Engineer: The target is an orphan protein from Pseudoalteromonas, possibly just one domain of it: MRILIVAAVIIAAYLGYQHFDNQTRQNAFNTLLETIDVQPINQFELKQSLNTQVEARCQAIGTDETNLEKMEECLNLIHTYQDECELQIFRLAPVEFDNGSEAIDYGKRYQKCVLSNQFAYLVDTKTI

The starting nanobody, numbered sequentially like the target, is: QVQLQESGGGLVQAGGSLRVSCAASGRSSDIKLVAWFRQAPGKEREFLAAMKSDGSTEYGDSVRGRFTISRDYAKNSVDLQLDGLRPEDTAVYYCAAVLFKIPPDRPEEYMYWGQGTQVTVSS

A model of the two together, with the target as the first chain:
């Protein structure tokens, strides 16, 4: 009984940490998008924020939907496609983004490219 | 990661018909838009027609009414039927694809291209 209680506490702490970490990464990206019109960002910063955000959305499947297999499939798509999607989509992008709508459009194109139709529901949220 | 292969080009008399096909492989189930373009020597690529994943279509003004885009589910291809061909239709015909929504008539925004198929219309 004591061992099972300790294991349950450890598991709950780990899941709580993962949920908090995912929320923090998503909040940071939303804050970045809200400030682009006032403080432009370079293409490299946008790509790093997008990669962090798509990984967080995949990891949320494991915590919020409690589906580790689907989470791993989502993460594998990102790793498989990210290099080509970055190259193809951002070759047309400005070096610096000073328009939030343009940055959101590139972000949506990137997320649809890496996540495929299987995970399109992660892209079509109100946040991006 | 998507491979496109055109086929069906060739030589045809003016007024004739030809059907070109675009077969997709690899990551093809994620394609959102397939389009046909052509490029005559010394000219820019010209938009002809597009097929969206929902089955809706769009045509370029110069070919509306003469060319028909369709999906062949048996061959897993997007085909362009070329009717009423004229010598000025002579060009390399290209298939292009992309995994997200774009304005169909912007060739620079497509991610994947086939090698092209030559269509030649004699007088």
């Amino acid at each position: 009984m004591r061992i099972l209680i300790v294991a349950a506490v450890i598991i709950a702490a780990y899941l709580g940490y993962q949920h908090f970490d995912n929320q923090t990464r998503q909040n940071a990206f939303n804050t970045l998008l809200e400030t682009i019109d006032v403080q432009p960002i370079n293409q490299f910063e946008l790509k790093q924020s997008l990669n962090t955000q798509v990984e967080a959305r995949c990891q949320a499947i494991g915590t919020d939907e409690t589906n580790l297999e689907k989470m791993e499939e989502c993460l594998n798509l990102i790793h498989t496609y990210q290099d080509e999607c970055e190259l193809q989509i951002f070759r047309l992008a400005p070096v610096e983004f000073d328009n939030g709508s343009e940055a959101i459009d590139y972000g949506k194109r990137y997320q649809k490219c890496v996540l495929s139709n299987q995970f399109a529901y992660l892209v079509d949220t109100k946040t991006i | 990661q998507v491979q496109l292969q055109e086929s069906g080009g060739g030589l045809v008399q003016a007024g004739g018909s030809l059907r070109v096909s675009c077969a997709a492989s690899g990551r093809s189930s994620d394609i959102k838009l397939v389009a046909w373009f052509r490029q005559a020597p010394g000219k820019e690529r010209e938009f002809l027609a597009a097929m969206k994943s929902d089955g809706s279509t769009e045509y370029g003004d110069s070919v509306r009414g003469r060319f028909t885009i369709s999906r062949d589910y048996a061959k897993n291809s997007v085909d362009l039927q070329l009717d009423g061909l004229r010598p000025e239709d002579t060009a390399v015909y290209y298939c292009a694809a992309v995994l997200f929504k774009i304005p169909p008539d912007r060739p620079e925004e497509y991610m994947y291209w086939g090698q092209g198929t030559q269509v030649t219309v004699s007088s």

Analyst: All structures and binding outcomes here are computed estimates, and none has been measured.

Engineer: With F100E+I102D, does the binder become less sticky toward the target?

Analyst: Yes, it is predicted to be far less sticky. In the binder's CDR3, F100 lies against target I89, R109 and K112, while I102 grazes target R109. The variant has no reliable pose. Acids might seem to suit those basic residues, but the patch probably needs nonpolar surface against I89 and the long arginine and lysine stems. The starting design remains the baseline.

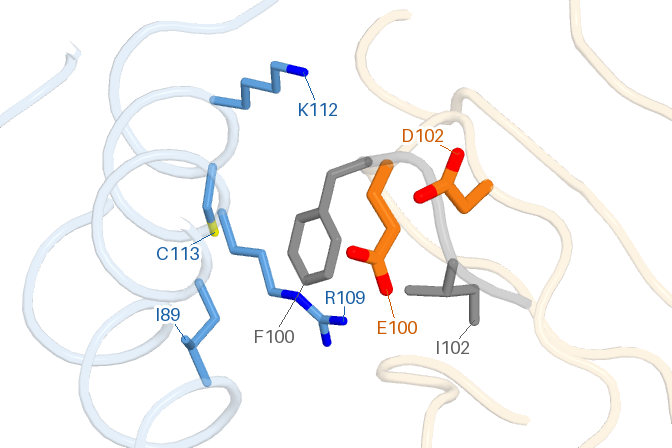
F100E+I102D is overlaid on the baseline pose near target I89, R109, K112 and C113, with old side chains gray, new ones orange and target residues blue. Throughout, dashed lines are the polar contacts of just the one model drawn; the discussion ignores those that don't recur across predictions.

Engineer: Is R27S+F100Q a gain or a loss for binding?

Analyst: A large predicted loss. Binder R27, in CDR1, rests on target Y81 and hydrogen bonds to the backbone of target C113. Serine lacks that reach, and glutamine removes the ring at binder position 100. No convincing complex emerges, and either mutation could be responsible.

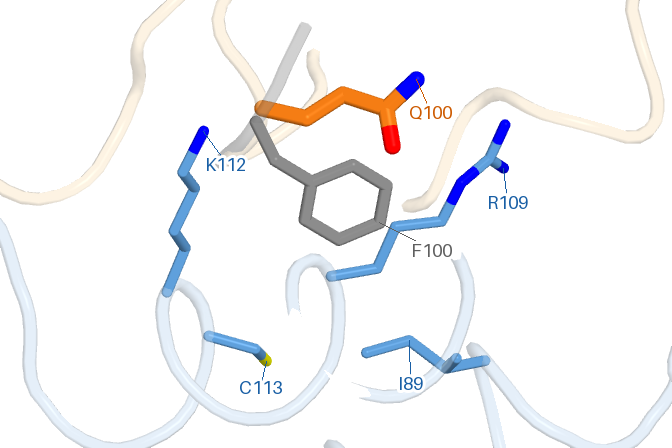
F100Q is overlaid on the baseline pose beside target I89, R109, K112 and C113.

Engineer: Is F100Y+K101P beneficial, detrimental or neutral?

Analyst: Beneficial, by prediction. Binder Y100 keeps the phenylalanine's contacts with target I89, R109 and K112 and adds C113. Binder K101 has no consistent contact, whereas P101 brushes target K112. Tyrosine preserves the ring, and proline may stiffen CDR3 while removing a positive charge near a basic patch. The credit cannot be divided, and both enter the baseline.

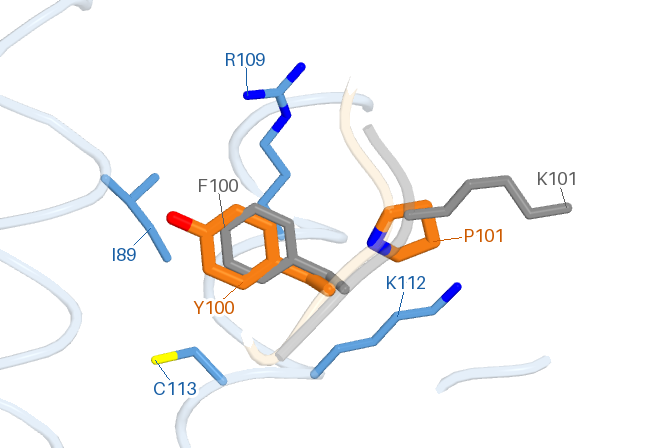
F100Y+K101P is shown with target I89, R109, K112 and C113.

Engineer: True or false: L99V boosts affinity.

Analyst: False; predicted affinity falls sharply. Binder L99, in CDR3, only skims target K112 and C113, yet valine leaves no dependable pose. Such light contacts don't explain the drop. The shorter, beta-branched side chain may support the loop less well.

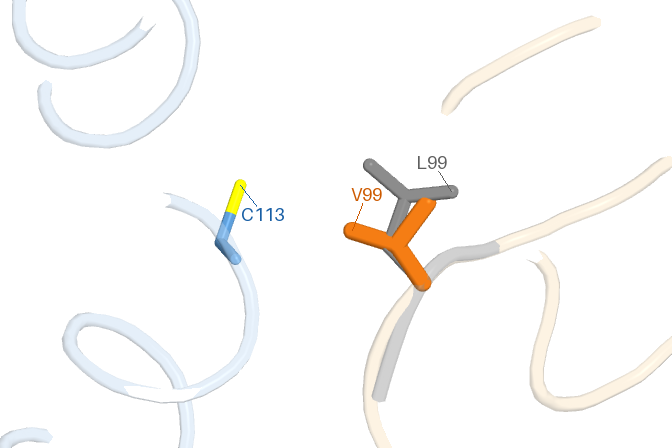
L99V is overlaid on the baseline pose near target C113.

Engineer: Would the binder hold on more firmly with Y110Q?

Analyst: No, much less firmly in the prediction. Binder Y110 has just a glancing contact with target R91, but with glutamine the complex cannot be placed with confidence. Again the contacts say little, and the ring may help CDR3 keep its shape.

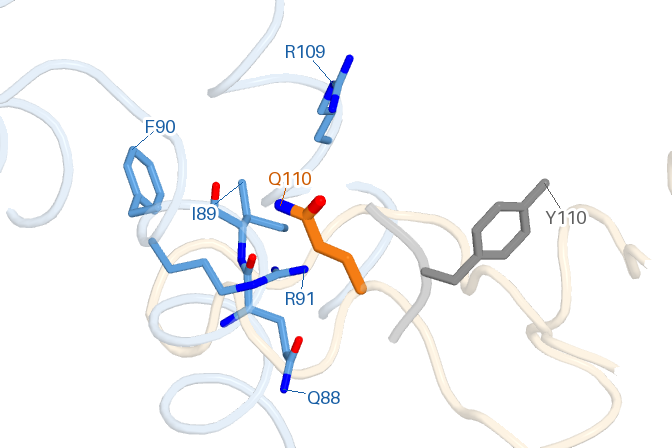
Y110Q is overlaid on the baseline pose near target Q88, I89, F90, R91 and R109.

Engineer: Does D30K+Y112Q make the binder less sticky?

Analyst: Yes, far less, as modelled. Binder D30, in CDR1, sits against target S116 and hydrogen bonds to the backbone of N117. Binder Y112, at the end of CDR3, both leans on and hydrogen bonds to target E84. The variant reverses a charge and removes a ring at separate contact points, and its pose is unresolved. The baseline keeps both residues.

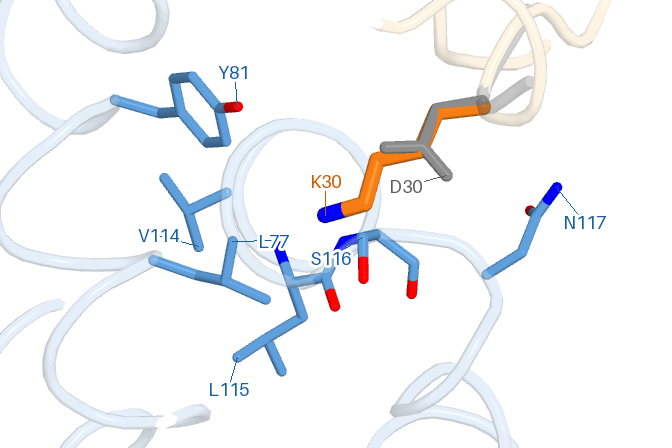
D30K is overlaid on the baseline pose near target L77, Y81 and V114 through N117.

Engineer: Is I102L+E108L a gain or a loss?

Analyst: A predicted loss, though milder than the earlier ones. Binder L108 retains the hydrogen bond that E108 makes to target R91, since it comes from the binder's backbone. Binder L102 loses the isoleucine's faint touch on target R109, and binder Y100 slips off target C113. CDR3 may have shifted, and losing an acid near target R91 may also cost something.

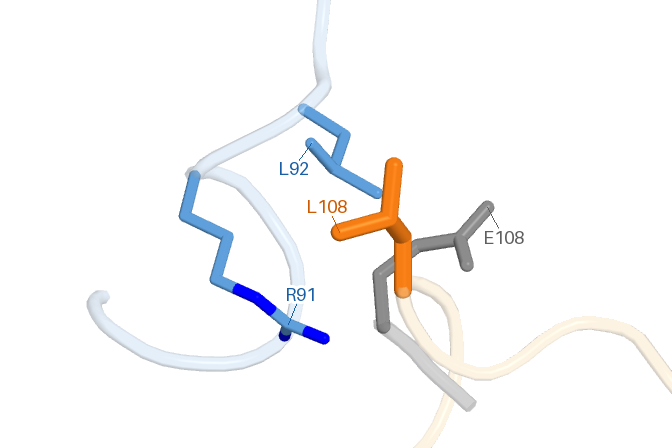
E108L is shown with target R91 and L92.

Engineer: Which label fits M111F: beneficial, detrimental or neutral?

Analyst: Strongly detrimental, by prediction. Binder M111, in CDR3, nestles against target Q88 and C113, while the phenylalanine variant finds no trustworthy pose. Both are nonpolar, so shape is the likely issue: methionine can bend into a space that a rigid ring may not fit.

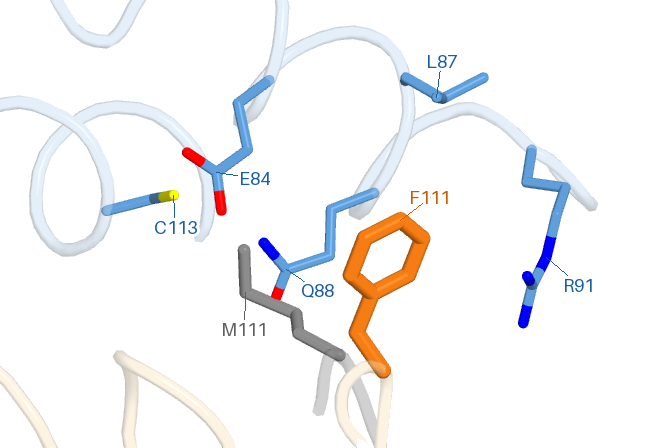
M111F is shown with target E84, L87, Q88, R91 and C113.

Engineer: True or false: E109A+Y110D raises affinity.

Analyst: False; computed affinity drops steeply. Binder E109 forms a salt bridge with target R109 and lies against target L92. Alanine cannot form that bridge, and aspartate removes the binder's Y110 ring from beside target R91. No credible pose remains. Since replacing Y110 alone is already very costly, this round cannot establish what the salt bridge is worth.

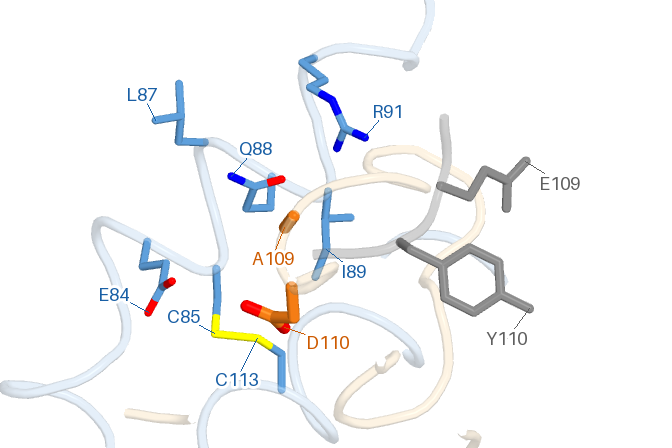
E109A+Y110D is overlaid on the baseline pose near target E84, C85, L87, Q88, I89, R91 and C113.

Engineer: Would R27F give a firmer hold?

Analyst: No, a far weaker one is predicted. Phenylalanine could in principle stack on target Y81, but it cannot donate the arginine's hydrogen bond to the target's C113 backbone, and the placement becomes uncertain. Together with the earlier serine variant, this suggests that binder position 27 needs both reach and a hydrogen bond donor.

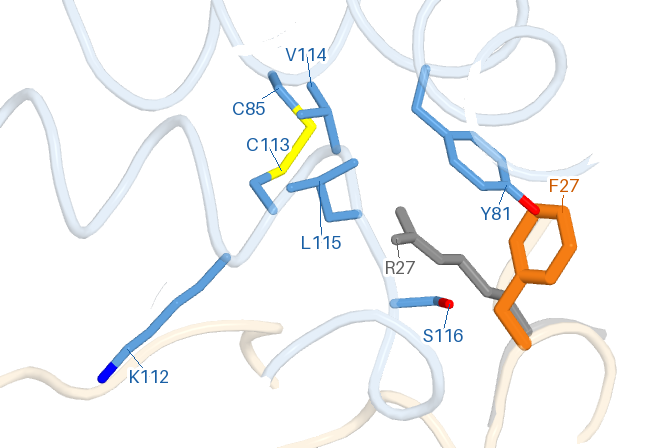
R27F is overlaid on the baseline pose near target Y81, C85 and K112 through S116.

Engineer: Is the binder less sticky with S29D+E58K?

Analyst: No, it is predicted to be stickier. Binder position 29, in CDR1, hydrogen bonds through its backbone to target N117 both before and after. Binder position 58, in CDR2, makes no lasting target contact either way. The contacts don't explain the gain, which might reflect loop shape or longer-range electrostatics. Both mutations join the baseline.

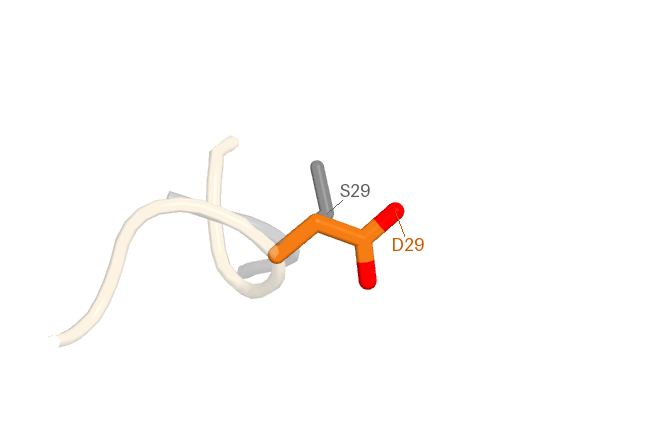
S29D is shown with no target residue close enough to be drawn.

Engineer: Is D30G+I102E a gain or a loss?

Analyst: A heavy loss in the prediction. Glycine removes the side chain with which binder D30 meets target S116 and N117, and may loosen CDR1. Glutamate replaces the nonpolar binder I102 at the edge of target R109. No stable arrangement is predicted. Both variants with an acid at binder position 102 fare badly, though each carries another suspect mutation.

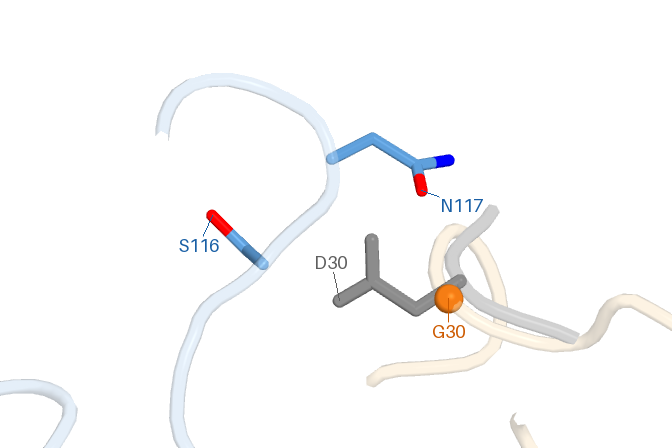
D30G is overlaid on the baseline pose beside target S116 and N117.

Engineer: Is D30P+Y112S beneficial, detrimental or neutral?

Analyst: Highly detrimental, as computed. Proline restricts the CDR1 backbone and lacks the carboxylate that binder D30 offers to the target's S116–N117 loop. Serine is probably too small to cover target E84 as binder Y112 does. The pose is left in doubt, and the two effects cannot be separated.

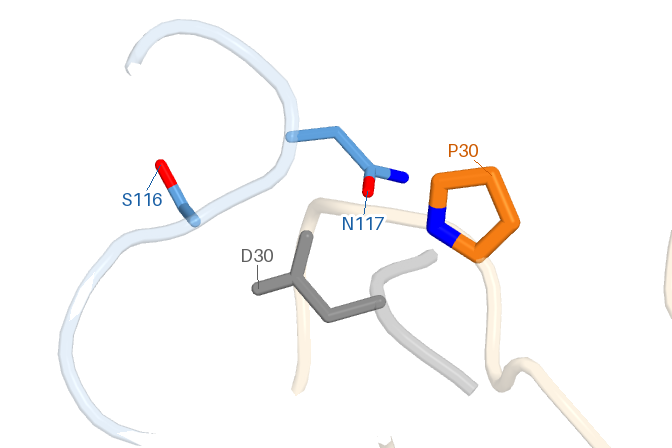
D30P is overlaid on the baseline pose beside target S116 and N117.

Engineer: True or false: E108D+Y112W improves affinity.

Analyst: False; modelled affinity is far lower. Binder E108 bonds to target R91 through its backbone, and binder Y112 rests on target E84. Although the acid and the aromatic character both survive, no well-defined complex does. Tryptophan may be too bulky, or the shorter aspartate may disturb the loop.

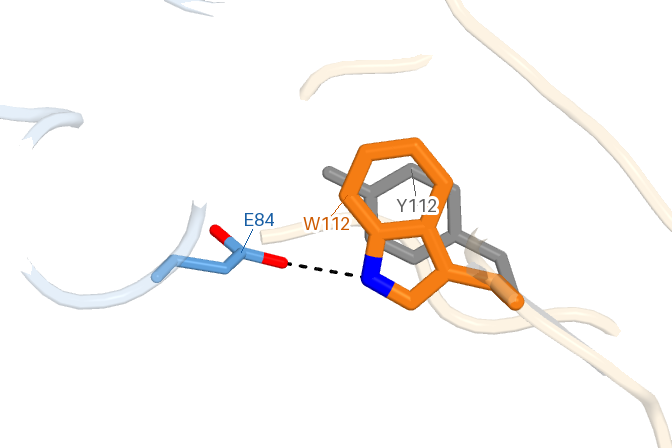
Y112W is shown with target E84.

Engineer: Would the binder grip more firmly with K32D?

Analyst: Yes, more firmly, according to the prediction. Binder K32, in CDR1, hydrogen bonds to target N117, whereas D32 has no persistent target contact. That bond is therefore dispensable, and direct contacts don't account for the gain. Replacing a positive charge with a negative one near target K112 may relieve repulsion. The baseline takes this mutation.

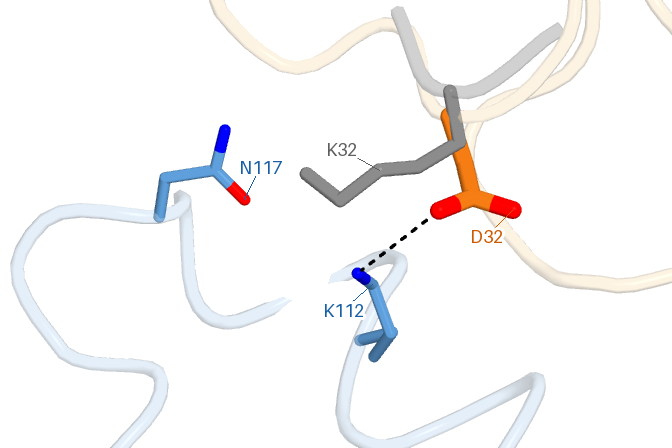
K32D is shown with target K112 and N117.

Engineer: Which design comes out best overall?

Analyst: The one carrying S29D+K32D+E58K+F100Y+K101P. It is predicted to bind far better than the starting nanobody, with moderate confidence in its interface.

Its sequence is: QVQLQESGGGLVQAGGSLRVSCAASGRSDDIDLVAWFRQAPGKEREFLAAMKSDGSTKYGDSVRGRFTISRDYAKNSVDLQLDGLRPEDTAVYYCAAVLYPIPPDRPEEYMYWGQGTQVTVSS

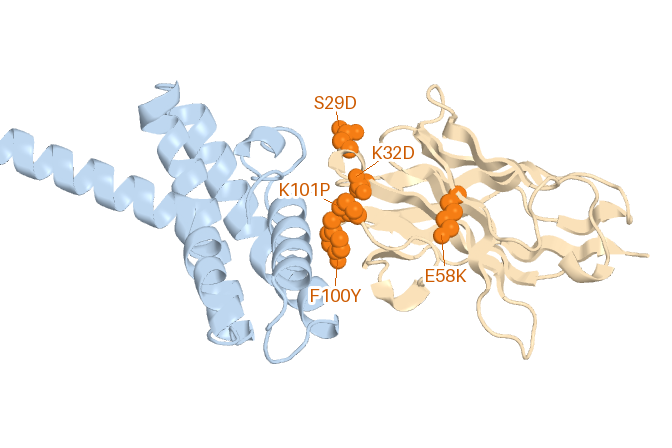
The whole final complex is shown with the target pale blue, the binder pale orange and the side chains that differ from the start as orange spheres.

Engineer: What does this target want from a binder?

Analyst: The predictions favor a CDR3 fitted closely to the target's helices. That means an aromatic ring at binder position 100, here tyrosine, against target I89, R109 and C113, with binder P101 against target K112. Flexible binder M111 fits against target E84, Q88 and C113, and binder Y112 packs and hydrogen bonds at target E84. Binder E109 supplies an acid for target R109, while the backbone of binder E108 bonds to target R91.

In CDR1, they favor the long donor R27 reaching target Y81 and the C113 backbone, D29 and D30 along the target's S116–N117 loop, and aspartate over lysine at binder position 32.

The clearest things to avoid, each seen as a single mutation, are rings at binder positions 27 and 111, valine for L99 and glutamine for Y110, even though those last two positions hardly meet the target. Paired mutations also caution against nonaromatic polar residues at binder position 100, acids at 102, and replacing D30, E108, E109 or Y112.